Designing an antibody against ribosomal protein uL22

How does an antibody hold a surface that is partly greasy and partly charged? This site on the bacterial large ribosomal subunit protein uL22 mixes aliphatic and aromatic side chains with lysines, arginine and aspartates, spread over helices and a loop. A binder has to cover the nonpolar parts without leaving polar groups buried and unpaired.

The target sequence: MEFKAEAKYIKVSPQKARLVVDLIRGKKVYDAINILKFTKKKSANPVYKLLKSALANASSTGRVDIDNLIVRKINVDMSLSLKRLMPKAMGRGATIKKRMSNIKIVLEEI

The starting antibody Fv: VH: QVQLVQSGAEVKKPGASVKVSCKAFGYTFTISFIHWVRQAPGQGLEWVGWIFIDLGIPRYAQKFQGRVTMTRDTSISTAYMELSRLRSDDTAVYYCARSIFARGKYFESWGQGTMVTVSS VL: DIQMTQSPSSVSASVGDRVTIACQASQYISKDLNWYQQRPGKAPQLLIYAATTLHSGVPSRFSGSGSGTDFTLTINSLQPEDFATYYCQQSLYNIFTFGGGTKLEIK

Backbone model:
Amino acid sequence: MEFKAEAKYIKVSPQKARLVVDLIRGKKVYDAINILKFTKKKSANPVYKLLKSALANASSTGRVDIDNLIVRKINVDMSLSLKRLMPKAMGRGATIKKRMSNIKIVLEEI
Amino acid sequence: QVQLVQSGAEVKKPGASVKVSCKAFGYTFTISFIHWVRQAPGQGLEWVGWIFIDLGIPRYAQKFQGRVTMTRDTSISTAYMELSRLRSDDTAVYYCARSIFARGKYFESWGQGTMVTVSS
Amino acid sequence: DIQMTQSPSSVSASVGDRVTIACQASQYISKDLNWYQQRPGKAPQLLIYAATTLHSGVPSRFSGSGSGTDFTLTINSLQPEDFATYYCQQSLYNIFTFGGGTKLEIK
Repeated sequence: MEFKAEAKYIKVSPQKARLVVDLIRGKKVYDAINILKFTKKKSANPVYKLLKSALANASSTGRVDIDNLIVRKINVDMSLSLKRLMPKAMGRGATIKKRMSNIKIVLEEI
Repeated sequence: QVQLVQSGAEVKKPGASVKVSCKAFGYTFTISFIHWVRQAPGQGLEWVGWIFIDLGIPRYAQKFQGRVTMTRDTSISTAYMELSRLRSDDTAVYYCARSIFARGKYFESWGQGTMVTVSS
Repeated sequence: DIQMTQSPSSVSASVGDRVTIACQASQYISKDLNWYQQRPGKAPQLLIYAATTLHSGVPSRFSGSGSGTDFTLTINSLQPEDFATYYCQQSLYNIFTFGGGTKLEIK
């Protein structure tokens, strides 16, 4: 039985997000929680909230032993890029891109 | 060893709410659940629900869905159970108990109990 | 919900006797069954978990057996301190149900 959650438009670049998600891929949920709690990166918090959402889904939707869940799959995709104009001298603007991420998690009972 | 210390006895009228606290002492490195179990006078034990402390995710017995809310404050190692729309048959001793995630699903530490009396 | 049926509801026995308490689940629960002792006026205490495993500090006169739907707590050579009420508890899927209890009276 699989349990899924997805977070879209996370204000963390895919590159930074992947550093955190790679730490928990394939881990038991117990280990993933501990890893995320001790990770002092801003990108850890969105991943922690995503794990929480997946666990809440597993807890509420089925007869499942949440003690036996693993992070079967967790992936980061590029989401939208926000473009902003910054005023400069002589009236010419500069474009700044803010990259965002979509993160999908799949928990599986073993 | 973890010790669980609960708030004092409560007397409430029907229709009111009660909030019972359960403070954990004794440090542990393990991720845990706080369960709430009640026992009406002369009756058996009845599981009310649990809260997964680290994530704040609760689960309630079907009988209490819609009337119970379980929360926690990790900064003071305290779990709470709030039961609303009280009836006389909610009169019971309410225990908190702790289980450790991934070590089995048994309640190894229990609070002393909190008597909640609902009288008309 | 999984119903747990405990029998007998009460039993009287003498010090030194052997007592057996039964617990039956309304569906298959594997070995996800625990036993608790509650002395009068006290919180319950864990005796046995996973149907057969003695909790730390529990005297060896206590034993558990069973799997699936039918479970037994046995107390060999009763002691005066064993006067208490005993509860089984199923824990399948992190949803918990207690049996109705068995009051053990020592003569």

All structures and binding effects described here are computed predictions, not experimental measurements. Residues are numbered sequentially along each chain.

At the start, heavy-chain CDR-H1 and CDR-H2 lie mainly against the target's helices, light-chain CDR-L3 meets the loop, and CDR-H3 touches both. Each variant is built from and compared with the current lead, initially this starting design.

1. Problem: What happens when heavy-chain D54Y in CDR-H2 is paired with A102D in CDR-H3? Solution: Predicted affinity is far lower, and the starting design stays. Heavy-chain Asp54 forms a salt bridge with target Lys37, while heavy-chain Ala102 rests against target Tyr30. The replacements remove one charge and put another beside an aromatic ring, but the variant cannot be placed reliably, and either could be responsible.

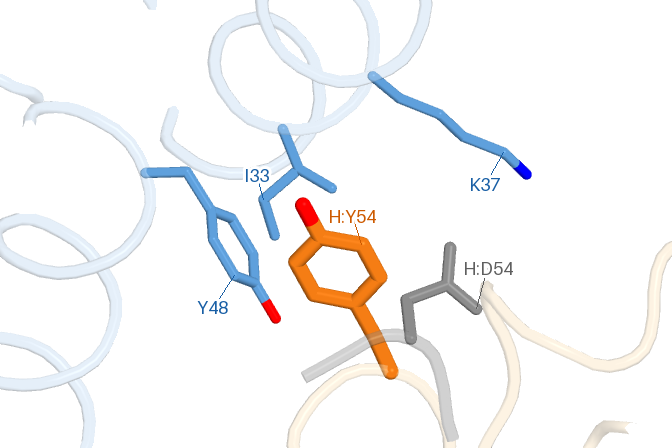
Heavy-chain D54Y, with the old side chain in gray, the new one in orange, and target Ile33, Lys37 and Tyr48 in blue. Each close-up shows one of several predicted models, with close polar atoms joined by dashes; some don't hold up in repeat predictions, and the text doesn't count them.

2. Problem: How does heavy-chain D54S fare alone? Solution: It is expected to reduce affinity and is dropped. Serine keeps the backbone hydrogen bond to target Tyr48 but cannot form the salt bridge to Lys37, which suggests that the negative charge matters.

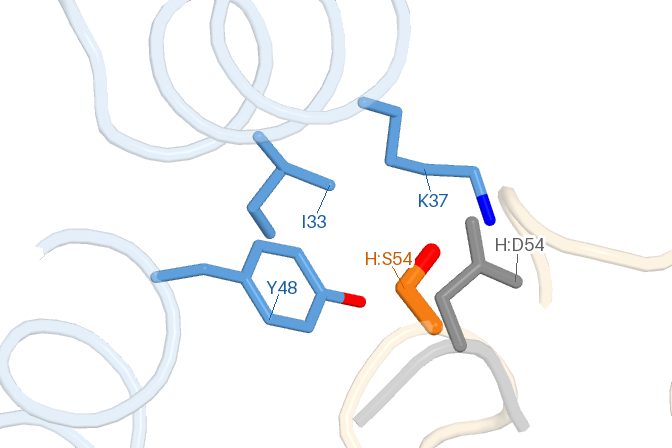
Heavy-chain D54S with target Ile33, Lys37 and Tyr48.

3. Problem: What about heavy-chain R59Q in CDR-H2 with light-chain D32K in CDR-L1? Solution: Predicted affinity increases, and this variant becomes the current lead. Heavy-chain Arg59 leans on target Ser59 and hydrogen-bonds to its backbone, whereas glutamine only grazes target Ser59 and Ser60. Light-chain Asp32 has no stable contact, while lysine just reaches target Asp65, plausibly a better charge match. Heavy-chain Ala102 gains a backbone hydrogen bond to target Asp67, and light-chain Asn94 moves its hydrogen bond from the backbone of target Ile66 to that of Ser59. Neither replacement can take sole credit.

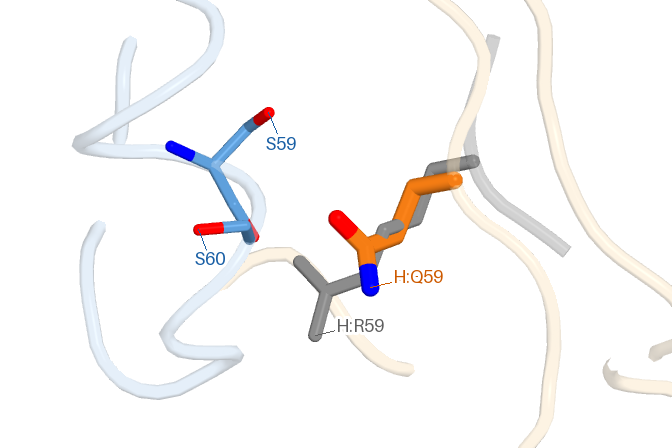
Heavy-chain R59Q with target Ser59 and Ser60.

4. Problem: How do two threonines in CDR-L3, light-chain Y93T and N94T, affect the design? Solution: The pair comes out far behind in the prediction. In the current lead, light-chain Tyr93 lies against target Arg63 and Val64, and light-chain Asn94 hydrogen-bonds to the backbone of target Ser59 and Val64. Short, branched threonines may fit poorly here, though no dependable structure emerges to check.

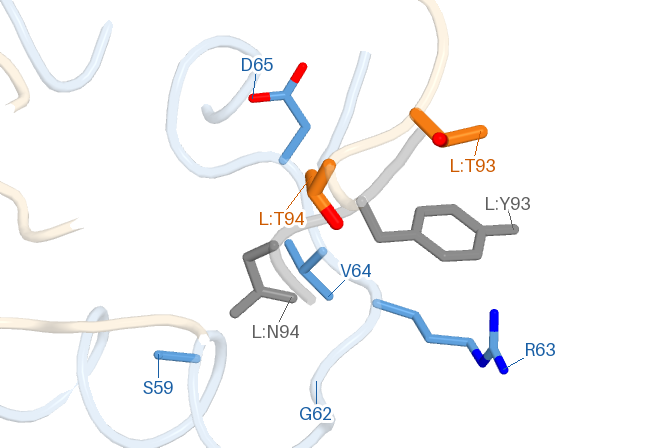
Light-chain Y93T and N94T with target Ser59 and Gly62 through Asp65.

5. Problem: What does light-chain Y93Q do by itself? Solution: Predicted affinity decreases sharply. Glutamine is polar and fairly long, but lacks the flat ring that tyrosine presents to target Arg63 and Val64. Lost packing is the likely cause, although the variant's binding geometry is uncertain.

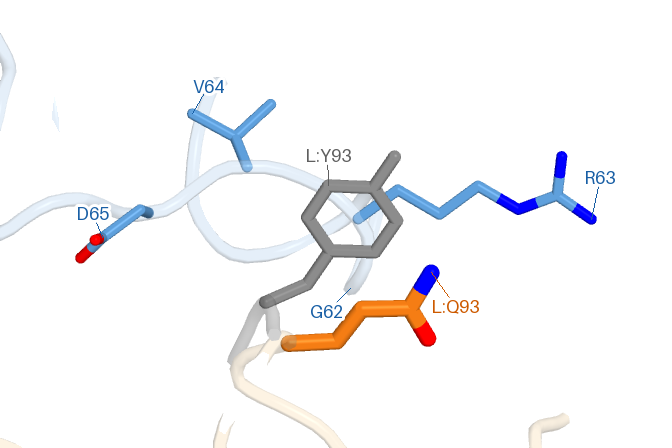
Light-chain Y93Q beside target Gly62 through Asp65.

6. Problem: And an acidic replacement, light-chain Y93D? Solution: Predicted binding is greatly reduced, with no trustworthy arrangement of the complex. Aspartate could in principle pair with target Arg63, but charge appears to be no substitute for the ring's broad surface.

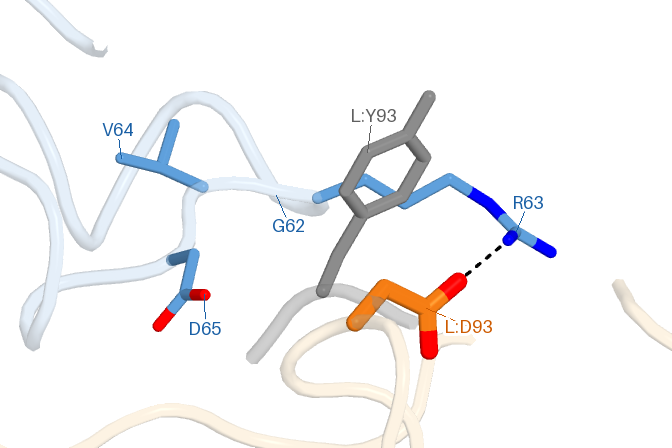
Light-chain Y93D beside target Gly62 through Asp65.

7. Problem: What if light-chain Y93T comes with I95T, also in CDR-L3? Solution: Predicted affinity is much lower. Light-chain Ile95 sits against target Gly62 in the current lead, so both replacements take nonpolar surface away from the target loop. The new contacts are unresolved, and the two effects cannot be separated.

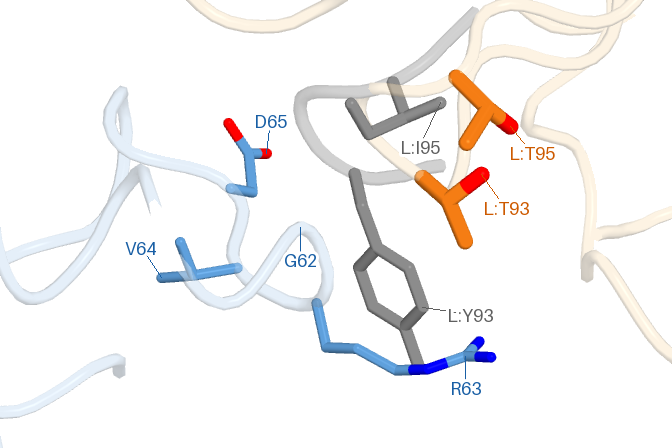
Light-chain Y93T and I95T, laid onto the earlier design's pose, with target Gly62 through Asp65.

8. Problem: How does CDR-H2 respond to heavy-chain F52D? Solution: This replacement is expected to reduce affinity substantially. Phenylalanine makes a hydrophobic contact with target Ile33. The variant has no reliable bound structure, but burying a carboxylate against an aliphatic side chain would probably be costly.

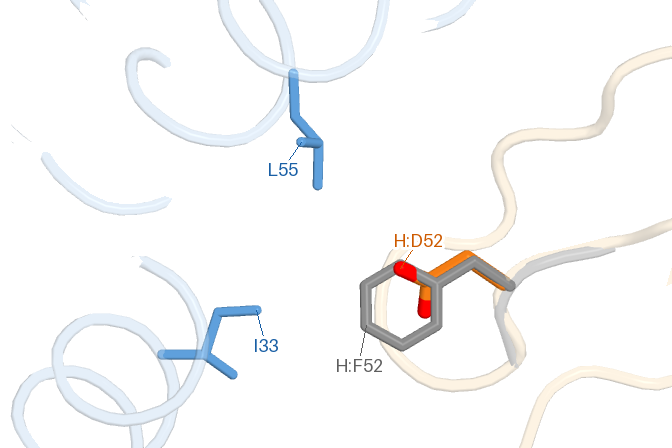
Heavy-chain F52D, laid onto the earlier design's pose, with target Ile33 and Leu55.

9. Problem: What follows from heavy-chain I57V in CDR-H2 plus light-chain K32Y? Solution: Predicted affinity decreases steeply. Heavy-chain Ile57 spans target Lys52, Leu55 and Ala56, while the shorter valine reaches only Ala56. Light-chain Tyr32 loses the lysine's glancing contact with target Asp65, and the hydrogen bonds gained in variant 3 disappear. Thinner packing and lost charge could both contribute.

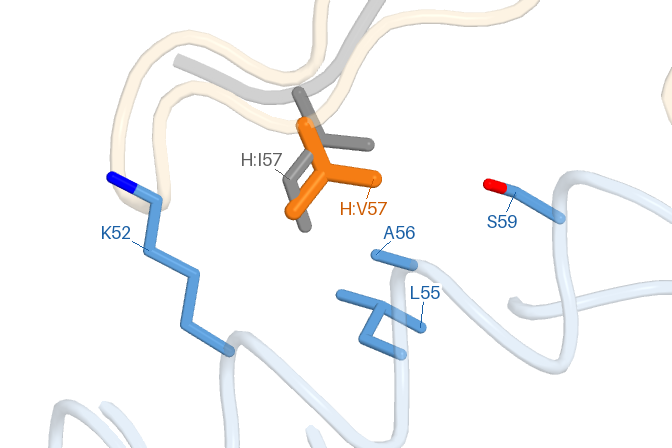
Heavy-chain I57V with target Lys52, Leu55, Ala56 and Ser59.

10. Problem: What is the effect of light-chain N94V? Solution: It comes out far behind in the prediction, leaving variant 3 as the current lead. Valine settles against target Asp65, giving up asparagine's hydrogen bonds to the target backbone. New hydrogen bonds form elsewhere, but heavy-chain Ile31 and Trp50 part from target Tyr30 and Ile66, respectively. Asparagine may therefore help position the whole interface.

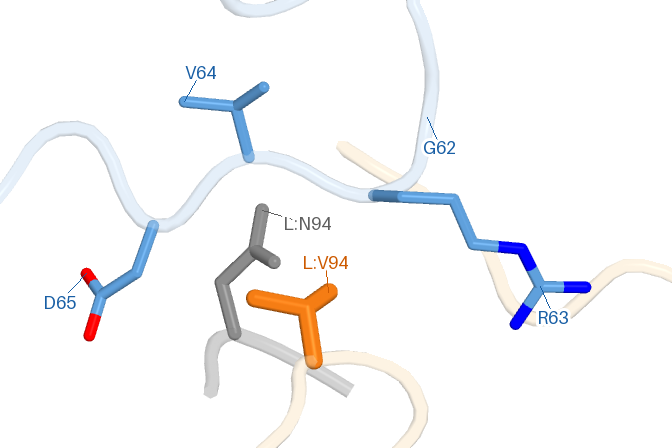
Light-chain N94V, with the old binder laid onto the new pose, near target Gly62 through Asp65.

11. Problem: How do heavy-chain G56D in CDR-H2 and R103G in CDR-H3 act together? Solution: Predicted binding is improved, and both are carried forward. Heavy-chain Asp56 brushes target Lys52, where glycine has no lasting contact, and heavy-chain residue 103 only skims target Asp67 either way. Light-chain Asn94 actually loses contacts with target Gly62 and Val64. Attraction to target Lys52 or altered loop flexibility might help, but the contacts do not explain the gain.

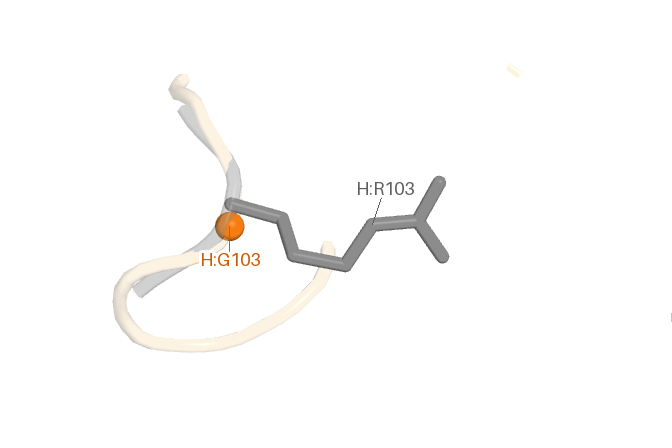
Heavy-chain R103G, with no target residue close enough to be drawn.

12. Problem: What happens when heavy-chain Q59R restores the starting residue? Solution: Predicted binding is essentially unchanged, so glutamine stays. In the current lead, glutamine hydrogen-bonds to target Ser59, while arginine rests on that residue and bonds to its backbone. Either long polar side chain seems adequate.

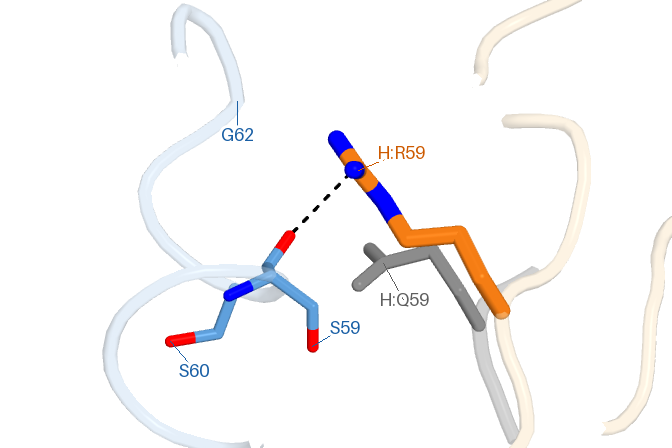
Heavy-chain Q59R with target Ser59, Ser60 and Gly62.

13. Problem: What about heavy-chain D54P with light-chain L92W in CDR-L3? Solution: Predicted affinity is lower, and neither is kept. Proline retains the backbone hydrogen bond to target Tyr48 and touches Ile33, but forfeits the salt bridge to target Lys37, which hydrogen-bonds to heavy-chain Thr30 instead. Tryptophan loses leucine's faint contact with target Asp65. The missing salt bridge echoes variant 2, though tryptophan may share the blame.

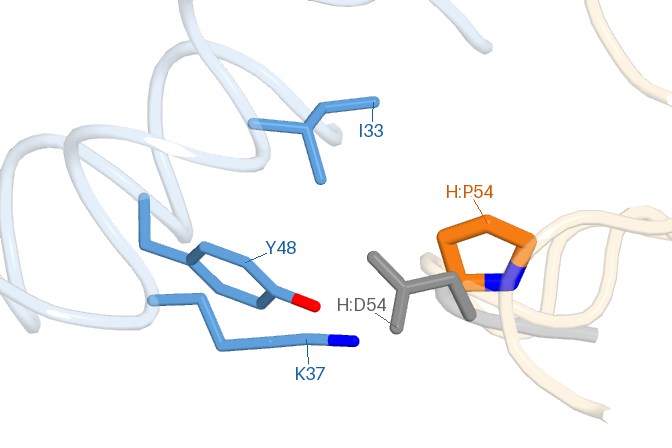
Heavy-chain D54P with target Ile33, Lys37 and Tyr48.

14. Problem: How does light-chain Y93G compare? Solution: Predicted affinity is far lower. Tyrosine covers target Gly62, Arg63 and Val64, which glycine scarcely reaches. A new salt bridge between light-chain Lys32 and target Asp65 apparently cannot make up for the ring.

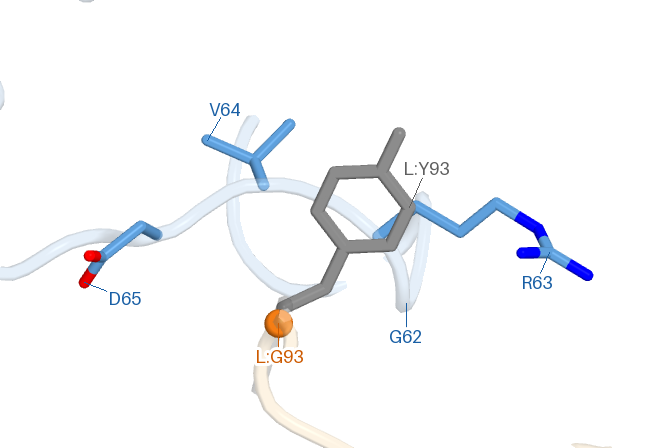
Light-chain Y93G beside target Gly62 through Asp65.

15. Problem: What does heavy-chain S99R do in CDR-H3? Solution: It is expected to enhance affinity and joins the current lead. Serine has no stable contact with the target, whereas the longer, positive arginine forms a salt bridge with target Asp67. This pairing probably drives the gain, perhaps helped by the return of the backbone hydrogen bond between light-chain Asn94 and target Val64.

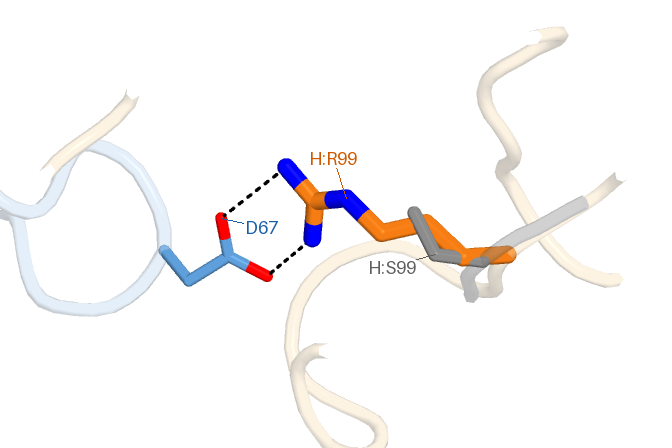
Heavy-chain S99R with target Asp67.

16. Problem: How does heavy-chain F52W fare alongside light-chain Y93N? Solution: Predicted binding is strongly reduced, and both are dropped. Tryptophan keeps phenylalanine's contacts with target Ile33 and Leu55 and adds Ile66, but heavy-chain Ile31 leaves target Tyr30 and Ile33. Asparagine still touches target Arg63 but misses Val64. The other replacements of light-chain Tyr93 make its loss the likelier cause, while tryptophan alone remains untested.

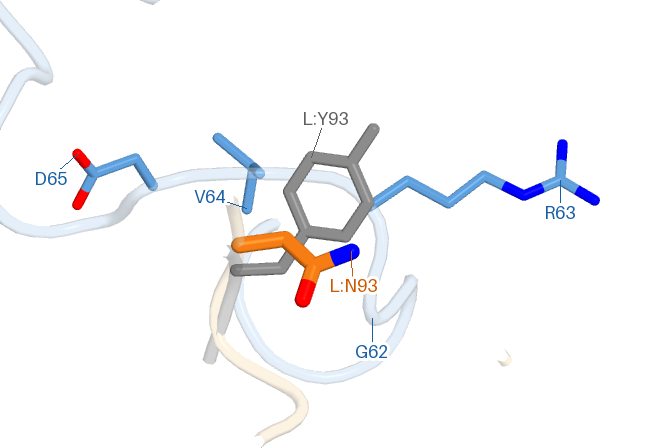
Light-chain Y93N beside target Gly62 through Asp65.

The best design overall is variant 15, whose predicted affinity is far higher than the starting design's. It carries heavy-chain G56D, R59Q, S99R and R103G, together with light-chain D32K.

Its sequence: VH: QVQLVQSGAEVKKPGASVKVSCKAFGYTFTISFIHWVRQAPGQGLEWVGWIFIDLDIPQYAQKFQGRVTMTRDTSISTAYMELSRLRSDDTAVYYCARRIFAGGKYFESWGQGTMVTVSS VL: DIQMTQSPSSVSASVGDRVTIACQASQYISKKLNWYQQRPGKAPQLLIYAATTLHSGVPSRFSGSGSGTDFTLTINSLQPEDFATYYCQQSLYNIFTFGGGTKLEIK

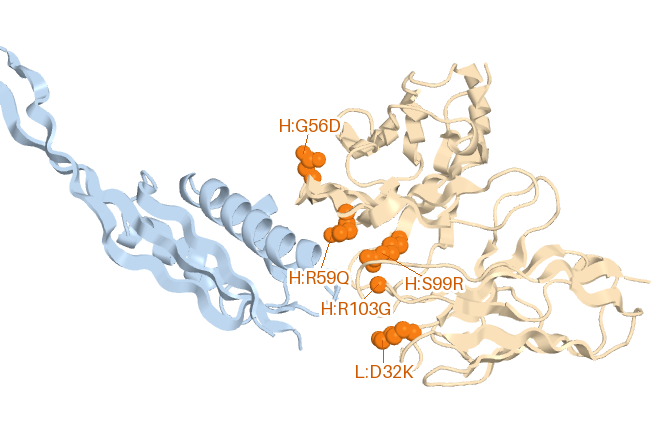
The final complex, with the target in pale blue, the binder in pale orange, and side chains that differ from the start as orange spheres.

What does this target want from a binder? The predictions favor hydrophobic cover for its helices, with heavy-chain Phe52 against target Ile33 and Leu55, and heavy-chain Ile57 across target Lys52, Leu55 and Ala56. Heavy-chain Ile31, Phe33, Trp50, Leu55 and Phe101 extend this nonpolar surface, though no variant tests them. At the target loop, the predictions favor the aromatic ring of light-chain Tyr93 on target Arg63 and Val64, with the amide of light-chain Asn94 bonding to the target backbone.

They also favor complementary charges: heavy-chain Asp54 for target Lys37, and heavy-chain Arg99 for target Asp67. Heavy-chain Lys105 similarly pairs with target Asp65, while heavy-chain position 59 accepts glutamine or arginine. For high predicted affinity, avoid a neutral residue at heavy-chain position 54, an acid at heavy-chain position 52, valine at light-chain position 94 and, most consistently, the loss of the ring at light-chain position 93.